# A minibinder against ribosomal protein uL23

A proline, set just after a pair of lysines on a strand, marked one edge of the site examined here. Around it lay helices and loops bearing both nonpolar and charged side chains. The target was large ribosomal subunit protein uL23 from Candidatus Gottesmanbacteria, and its partner was a 94-residue minibinder. All structures and outcomes came from a predictive model, not from measurement, and real binding may differ.

Target sequence: MIQQSLVLKKPVITEKSINDAARGVYTFEVDVKADKNIIRKTINEMFNVHVTKITTVRIKGKKRSAGKKRIAVFQPDRKKARVRLKSGEKISLFEVGQTK

Starting binder: DLSDNYLLTKGWFWSEEEDRFVPALVLIDKKKNTADIYVYDFDKNKYEFLKGADVELLFVDKEGRRLFRITHDGKTAYGQSYPIKETLEDALND

Co-folded model of the target and the binder:
């Protein structure tokens, strides 16, 4: 069982995810062992928000590199979560250029 | 047990060095408007007091969200935290 404090790894900051954030949808890299319920609970508690919808996708890493690239052997699986917040709620970390 | 002079908050800051969110507990002295910070150590799997950190409270919204800046060892990071009702002891062992 993954500890709640380890669930969220980092925000995914791209042109797409920033555009999504303007529409109330936020993208995070999360621990691959985390299910939707713990991800939702963690985001709700970390940011004091209410997740209304969550989808996850597991991104397979490149674990095979025999004869190709040894560095790629250590590229583990990743998991992304896209979450929609209750209307009027936001996570300001996704506001690019606001390092304040 | 903490008195009315202190406010315990739980949150995180973005660490460029770790390339991830780092969980944190920010203990605010409401009288001095200063704060101590406890940072999650991923190697030890627990929160530890971060000695020598300068924590500046930048913003408090109407719902109690704090935006803070931490400076430690010449590195600066920004984070957010919210008040919690747990004791410091319970939060440190979470």
């Amino acid at each position: 069982m993954i500890q709640q404090s380890l669930v969220l790894k980092k925000p995914v900051i791209t042109e797409k995810s920033i555009n999504d954030a303007a529409r109330g949808v936020y993208t995070f890299e999360v621990d691959v062992k985390a299910d939707k319920n713990i991800i939702r609970k963690t985001i709700n508690e970390m940011f004091n928000v209410h997740v209304t919808k969550i989808t996850t996708v597991r991104i397979k890493g490149k674990k095979r590199s025999a004869g190709k690239k040894r560095i790629a052997v250590f590229q583990p699986d990743r998991k992304k979560a896209r979450v929609r917040l209750k209307s009027g709620e936001k996570i300001s970390l996704f506001e690019v250029g606001q390092t304040k | 047990d903490l008195s009315d002079n202190y406010l315990l908050t739980k949150g995180w800051f973005w660490s460029e060095e770790e390339d991830r969110f780092v969980p944190a507990l920010v203990l605010i002295d409401k009288k001095k408007n200063t704060a101590d910070i406890y940072v999650y150590d991923f190697d030890k799997n627990k929160y530890e007091f971060l000695k020598g950190a300068d924590v500046e409270l930048l913003f408090v919204d109407k719902e109690g969200r704090r935006l803070f800046r931490i400076t430690h060892d010449g590195k600066t990071a920004y984070g957010q935290s919210y008040p919690i009702k747990e004791t410091l002891e319970d939060a440190l062992n979470d």

Each trial edited the template, meaning the best binder so far, and was compared with it.

## The binder's strands

Trial 1 made the edits W14H and F21E on the first and second strands. The starting design had no reliable placement on the target, so none of its residues had assignable contacts. The pair was predicted to diminish binding. The variant's placement was also uncertain, leaving the loss of large nonpolar rings as only a possible cause.

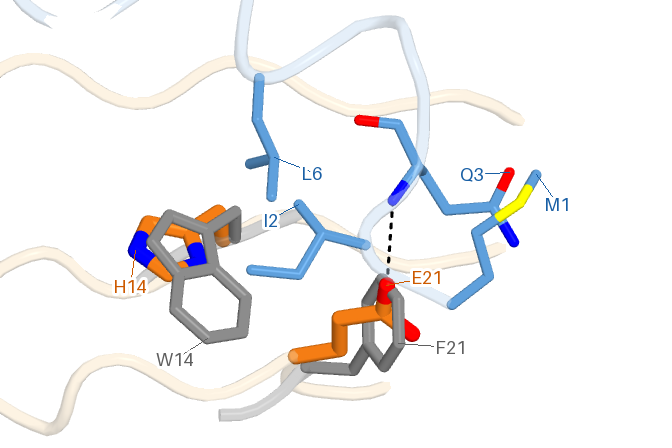
F21E and W14H near target M1, I2, Q3 and L6, with the old binder laid onto the new pose, old side chains gray, new ones orange and target residues blue. Only one of the repeated predictions is pictured each time, with dashes for its possible hydrogen bonds; the discussion ignores those that don't recur across predictions.

Trial 2 combined Y40L on the third strand with L67E on the sixth, exchanging a ring for a branched chain and a leucine for an acid. These edits were expected to hurt. No dependable complex emerged to show why.

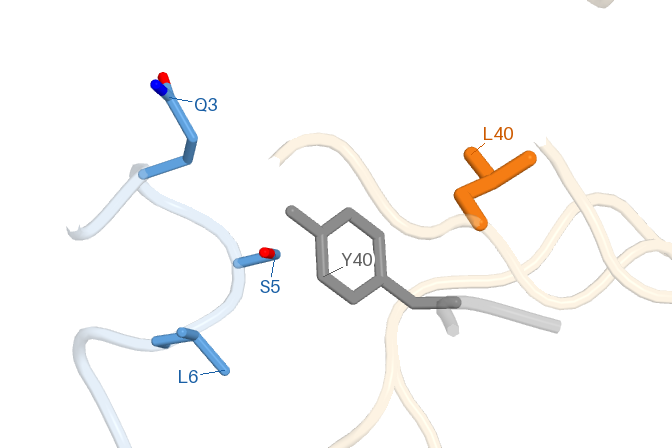
Y40L beside target Q3, S5 and L6.

In trial 3, D19S on the second strand and D94N at the chain's end removed two negative charges. Binding was predicted to diminish. With the placement still unresolved, neither aspartate could be tied to a partner.

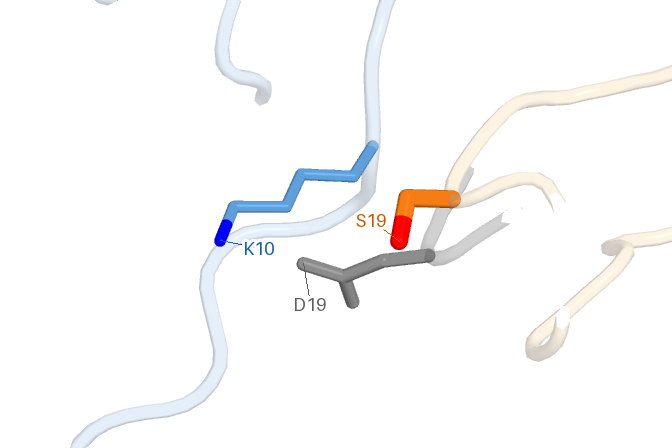
D19S beside target K10.

Trial 4 paired F21D with Y82F, which took a hydroxyl off the seventh strand. The combination was expected to hurt, and the variant found no settled position. As in trial 1, an acid may have been a poor substitute for the ring at position 21, though neither trial isolated that edit.

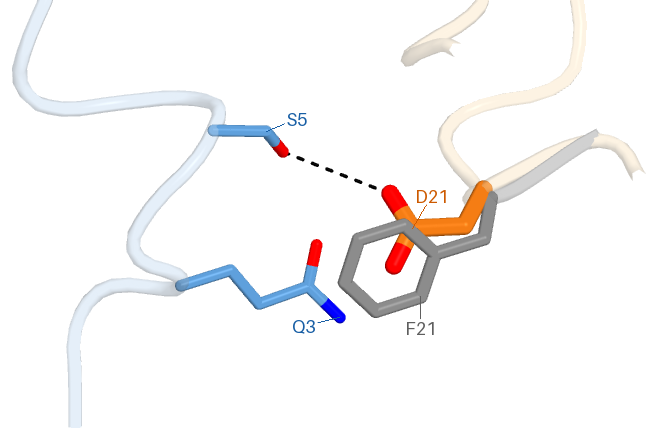
F21D near target Q3 and S5, with the old binder laid onto the new pose.

Trial 5 added an aromatic ring to the fifth strand through L58F and removed a positive charge from the sixth through R65M. Together they were predicted to diminish binding, for reasons the uncertain structure could not supply.

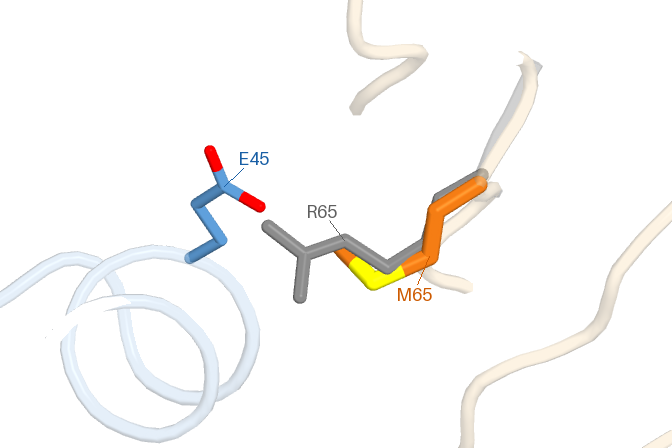
R65M near target E45, with the old binder laid onto the new pose.

In trial 6, L58G removed a side chain and Y82K replaced a ring with a flexible cation. This was expected to hurt. Contacts remained undefined, although glycine often destabilizes strands and might have done so here.

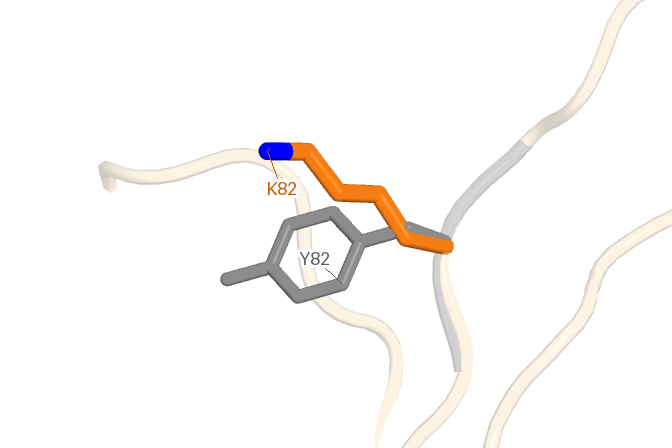
Y82K, with the old binder laid onto the new pose and no target residue close enough to draw.

Trial 7 made the second strand more nonpolar with D19L and the seventh more polar with Y78N. The prediction was for diminished binding, again without a trustworthy complex to explain it. The starting design remained the template.

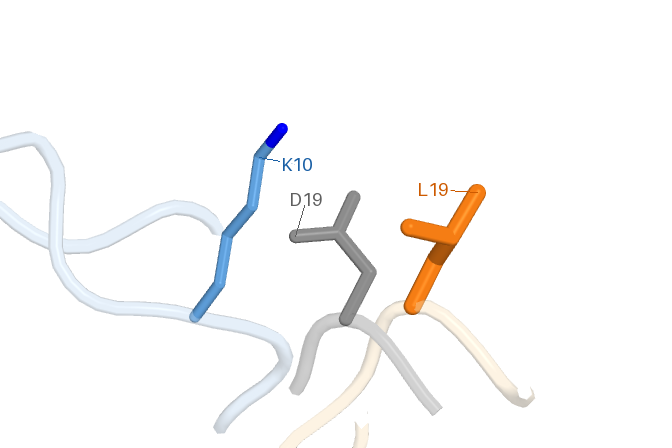
D19L beside target K10.

Trial 8 introduced F59D, placing an acid on the fifth strand, and D94Q, neutralizing the terminal side chain. The edits were predicted to boost binding, and both entered the template. The binder now had a defined position, yet neither new residue made lasting contact with the target. Removing a nonpolar ring may have discouraged competing arrangements, but the contacts did not explain the gain or assign it to either edit.

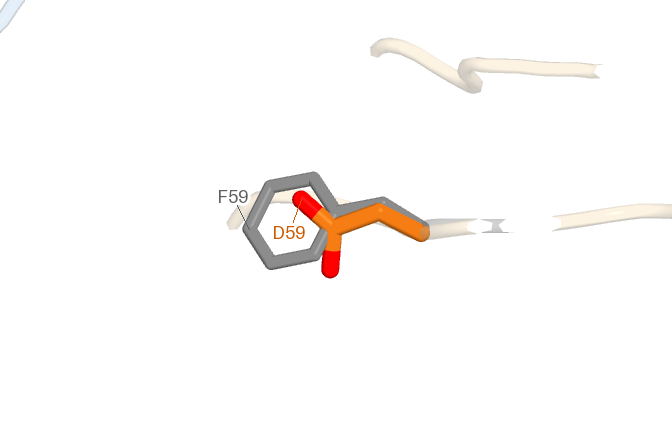
F59D, with the old binder laid onto the new pose and no target residue within drawing range.

## Around the target's proline

Trial 9 tested K10M and F21W. Binder K10, on the first strand, had rested against target M1. Binder F21 had nestled among target L8, K9, K10, P11, F28, M46, F47 and L93, with a hydrogen bond between its backbone and that of target K9. The pair was expected to hurt. Binder M10 had no stable partner, while W21 kept most of the pocket but lost both the packing and the bond with target K9. The larger indole may have fitted less well, although the lost contact with target M1 could also have mattered.

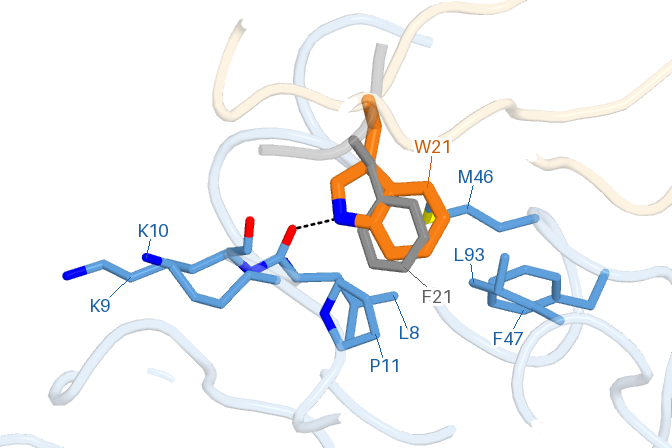
F21W among target L8, K9, K10, P11, M46, F47 and L93.

Trial 10 combined W14V with P23W on the second strand. Binder W14 had lain against target P11, whereas P23 had no persistent contact. Binding was predicted to diminish sharply, and the binder could no longer be placed reliably. Valine was perhaps too short to cover the target's proline, or a bulky replacement for the binder's own proline may have disturbed its strand.

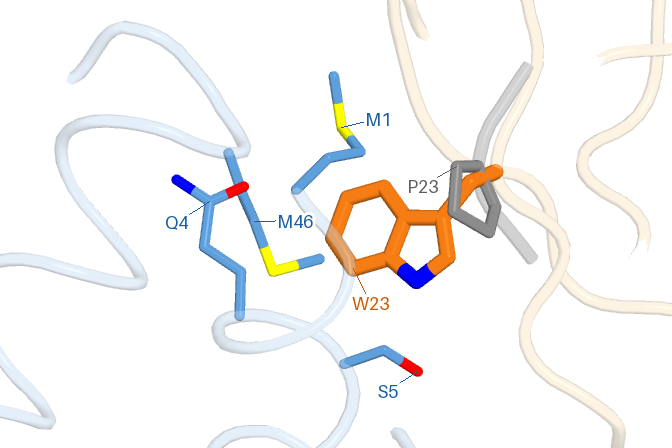
P23W near target M1, Q4, S5 and M46, with the variant laid onto the earlier design's pose.

Trial 11 made K10H and W14F, replacing residues that had touched target M1 and P11, respectively. These edits were expected to help, and both were carried forward. Binder H10 made no regular contact, but F14 lay against target K10 as well as P11. A phenyl ring plausibly suited the surface formed by the proline and the lysine's hydrocarbon stem, although its contribution was not separated from that of H10.

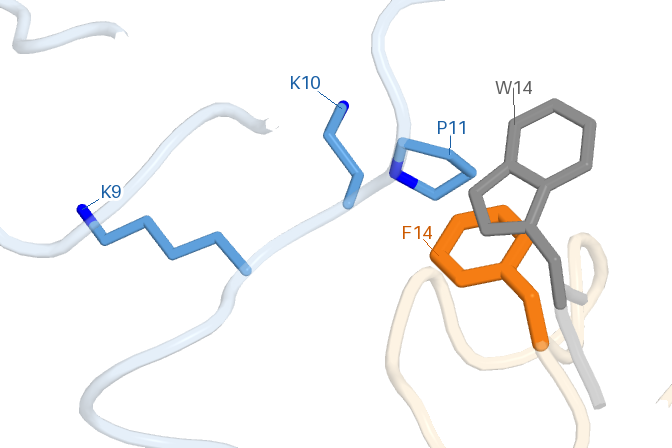
W14F beside target K9, K10 and P11.

## The pocket and its flanks

Trial 12 introduced F42H in a binder loop and Y82H on the seventh strand. The old rings had packed against target I2 and N48, respectively. The change was expected to hurt badly. Binder H42 formed a hydrogen bond to target S5 but left I2, and binder H82 only grazed target E45 and N48. Binder F21 regained its backbone bond to target K9, which the template lacked. The added bonds apparently could not repay the packing lost with the smaller, more polar rings.

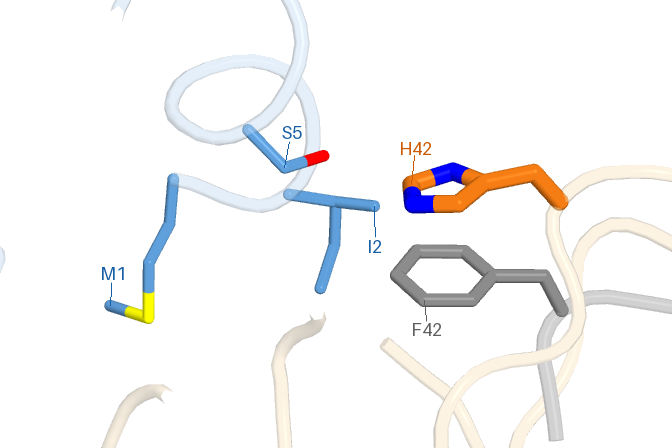
F42H beside target M1, I2 and S5.

In trial 13, R20E reversed a charge on the second strand and F21Y added a hydroxyl next door. Binder R20 had only brushed target S5 and K9, while F21 had filled the pocket. Predicted binding was essentially unchanged, and the template was retained. The binder, however, sat differently: E20 packed against target K10 and formed a salt bridge with it, while Y21 lay on target I13, outside the pocket. The nonpolar pocket may have disfavored the hydroxyl, with the new ion pair compensating in another arrangement.

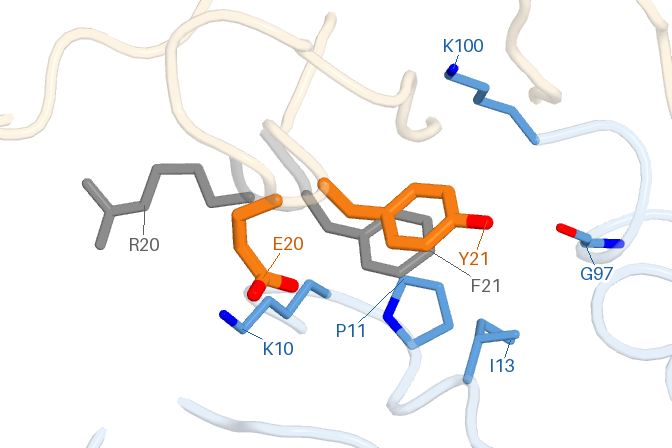
F21Y and R20E near target K10, P11, I13, G97 and K100, with the old binder laid onto the new pose.

Trial 14 placed tyrosines on the first and fifth strands through W12Y and D61Y. Binder W12 had spanned target Q4, S5 and M46, and D61 had lacked a consistent partner. The edits were predicted to diminish binding. Binder Y12 still touched target M46 and made hydrogen bonds to target Q4 and the M1 backbone, while binder Y61 both packed against and bonded to target S92.

The effects spread further. Binder F21 and Y82 gained bonds to the backbones of target K9 and F47, respectively. Binder R65 turned to target S92, giving up its bond to the target's N48 backbone and its salt bridge with target E89. Those losses, along with the smaller ring at position 12, probably outweighed the new hydrogen bonds.

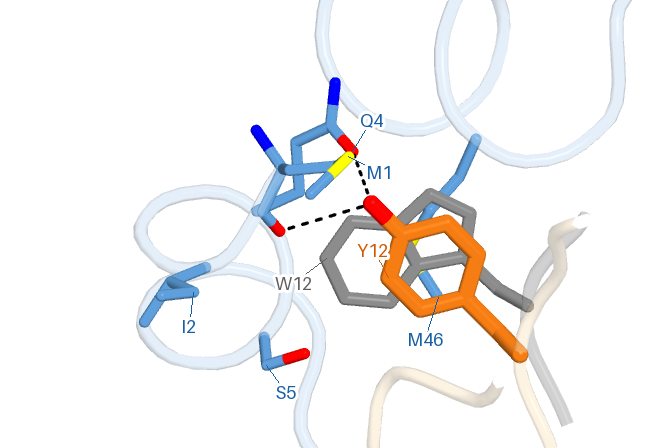
W12Y beside target M1, I2, Q4, S5 and M46.

## The target's amino terminus and helices

Trial 15 enlarged two rings with F21W and F42Y. Binder F21 had occupied the pocket, and F42 had leaned on target I2. A steep fall in binding was predicted, and the complex lost its defined arrangement. Tryptophan at position 21 had now appeared in two unfavorable variants, suggesting that it was too bulky, though it was never tested alone.

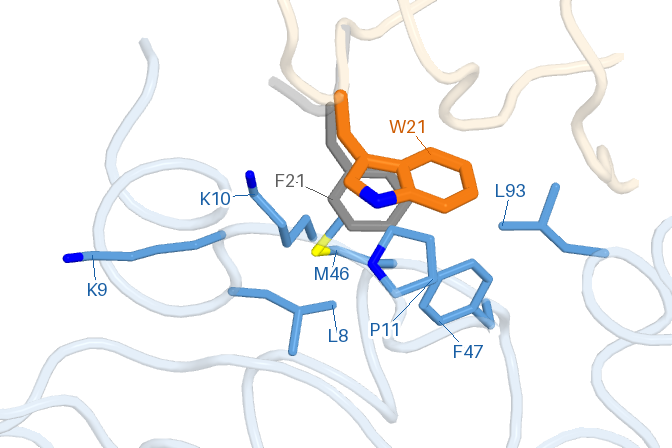
F21W among target L8, K9, K10, P11, M46, F47 and L93, with the variant laid onto the earlier design's pose.

Trial 16 shortened two side chains through W12V and L67A. Binder W12 had covered target Q4, S5 and M46, and L67 had met target S92. This was expected to hurt greatly. Binder V12 reached only target M46 and F47, and A67 held no contact. Elsewhere, binder F21, Y78 and Q80 lost their packing against target M46, V96 and S92, respectively. Removing so much bulk seemed to loosen the interface well beyond the edited positions.

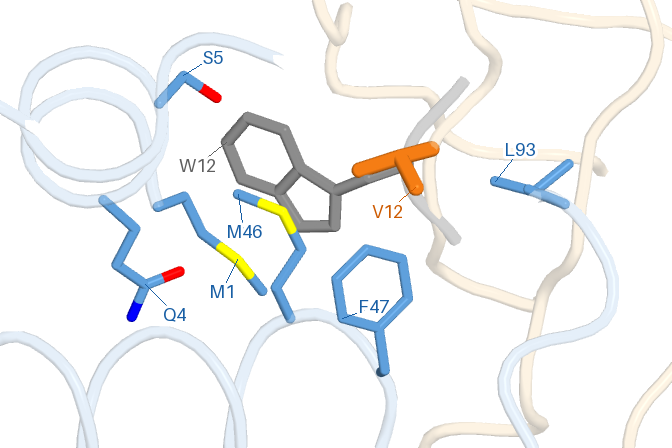
W12V near target M1, Q4, S5, M46, F47 and L93.

Trial 17 brought together F42Y and L67A, at positions that had touched target I2 and S92, respectively. The pair was predicted to boost binding strongly and joined the template. Binder Y42 kept the packing on target I2 and added a hydrogen bond to target S5, combining what phenylalanine and histidine had each offered. Binder A67 only skimmed target S92, and binder Q80 traded its packing there for a bond to the target's K90 backbone. Binder R65 gained packing against target E89, as did binder Y82 against target F47.

The hydroxyl may have secured one flank while alanine let the other settle. Each edit had fared badly with a different partner, which cast suspicion on F21W and W12V, although F42Y and L67A might also have depended on each other.

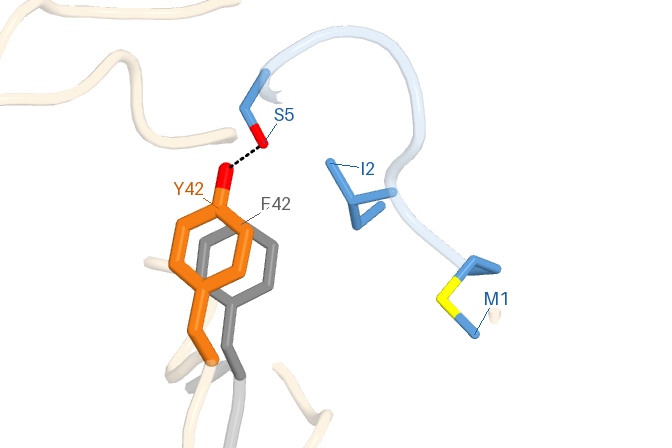
F42Y beside target M1, I2 and S5.

Trial 18 paired W12V with Y82R. Binder W12 had rested on target Q4 and M46, while Y82 had packed against target F47 and N48 and bonded to the target's E45 backbone. The edits were expected to hurt severely, and no reliable placement remained. The loss of two broad rings around the same target helix was a likely cause, consistent with the earlier result involving valine at position 12.

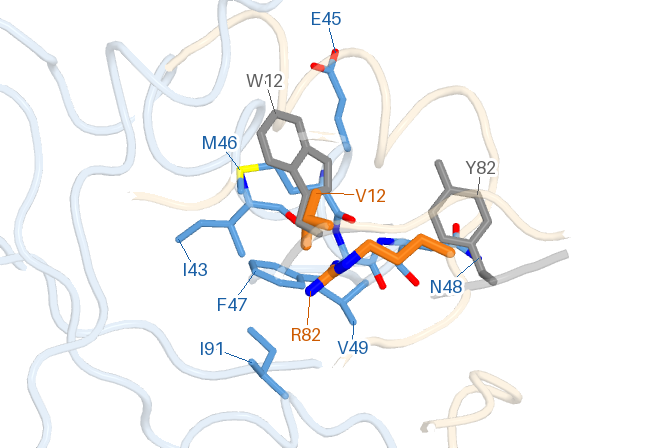
W12V and Y82R near target I43, E45, M46, F47, N48, V49 and I91, with the variant laid onto the earlier design's pose.

## The interface as a whole

The best design came from trial 17 and was predicted to bind far better than the start. It carried K10H, W14F, F42Y, F59D, L67A and D94Q.

Final binder: DLSDNYLLTHGWFFSEEEDRFVPALVLIDKKKNTADIYVYDYDKNKYEFLKGADVELLDVDKEGRRAFRITHDGKTAYGQSYPIKETLEDALNQ

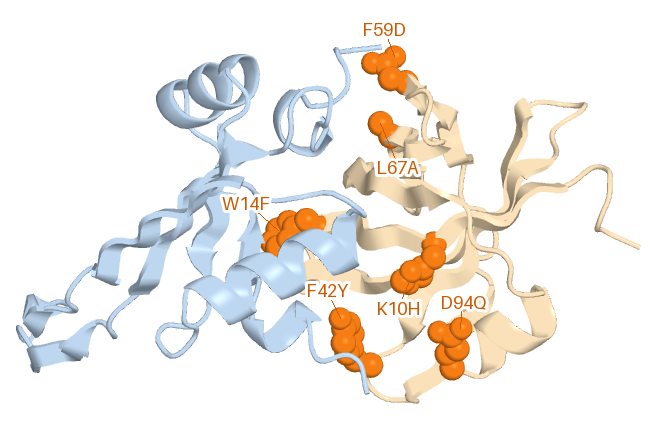
The final complex, with the target pale blue, the binder pale orange and side chains that differ from the start shown as orange spheres.

The predictions favored an aromatic face centered on binder F21, whose plain phenyl ring occupied the pocket lined by target L8, P11, F28, M46, F47 and L93. Beside it, they favored phenylalanine at position 14 over target K10 and P11, and a broad tryptophan at 12 over target Q4 and M46. Tyrosines suited the flanks, where a ring could both pack and form a hydrogen bond: binder Y42 at target I2 and S5, and binder Y82 at target E45, F47 and N48. Binder Y40 and Y78 added packing on target I2 and V96.

Polar contacts completed the favored rim. Binder D19 paired with target K10, binder R65 engaged target E89 and the N48 backbone, and binder Q80 bonded to the target backbone at K90 and S92. Alanine at 67 was favored alongside Y42, while binder D59 was retained despite lying near the like charge of target E95.

Although every edit came with a partner, the predictions argued against acids or tryptophan at position 21, smaller residues at 12, valine at 14, histidine at 42 and replacement of the tyrosine at 82. They favored extra hydrogen bonds when the aromatic packing and existing salt bridges stayed intact.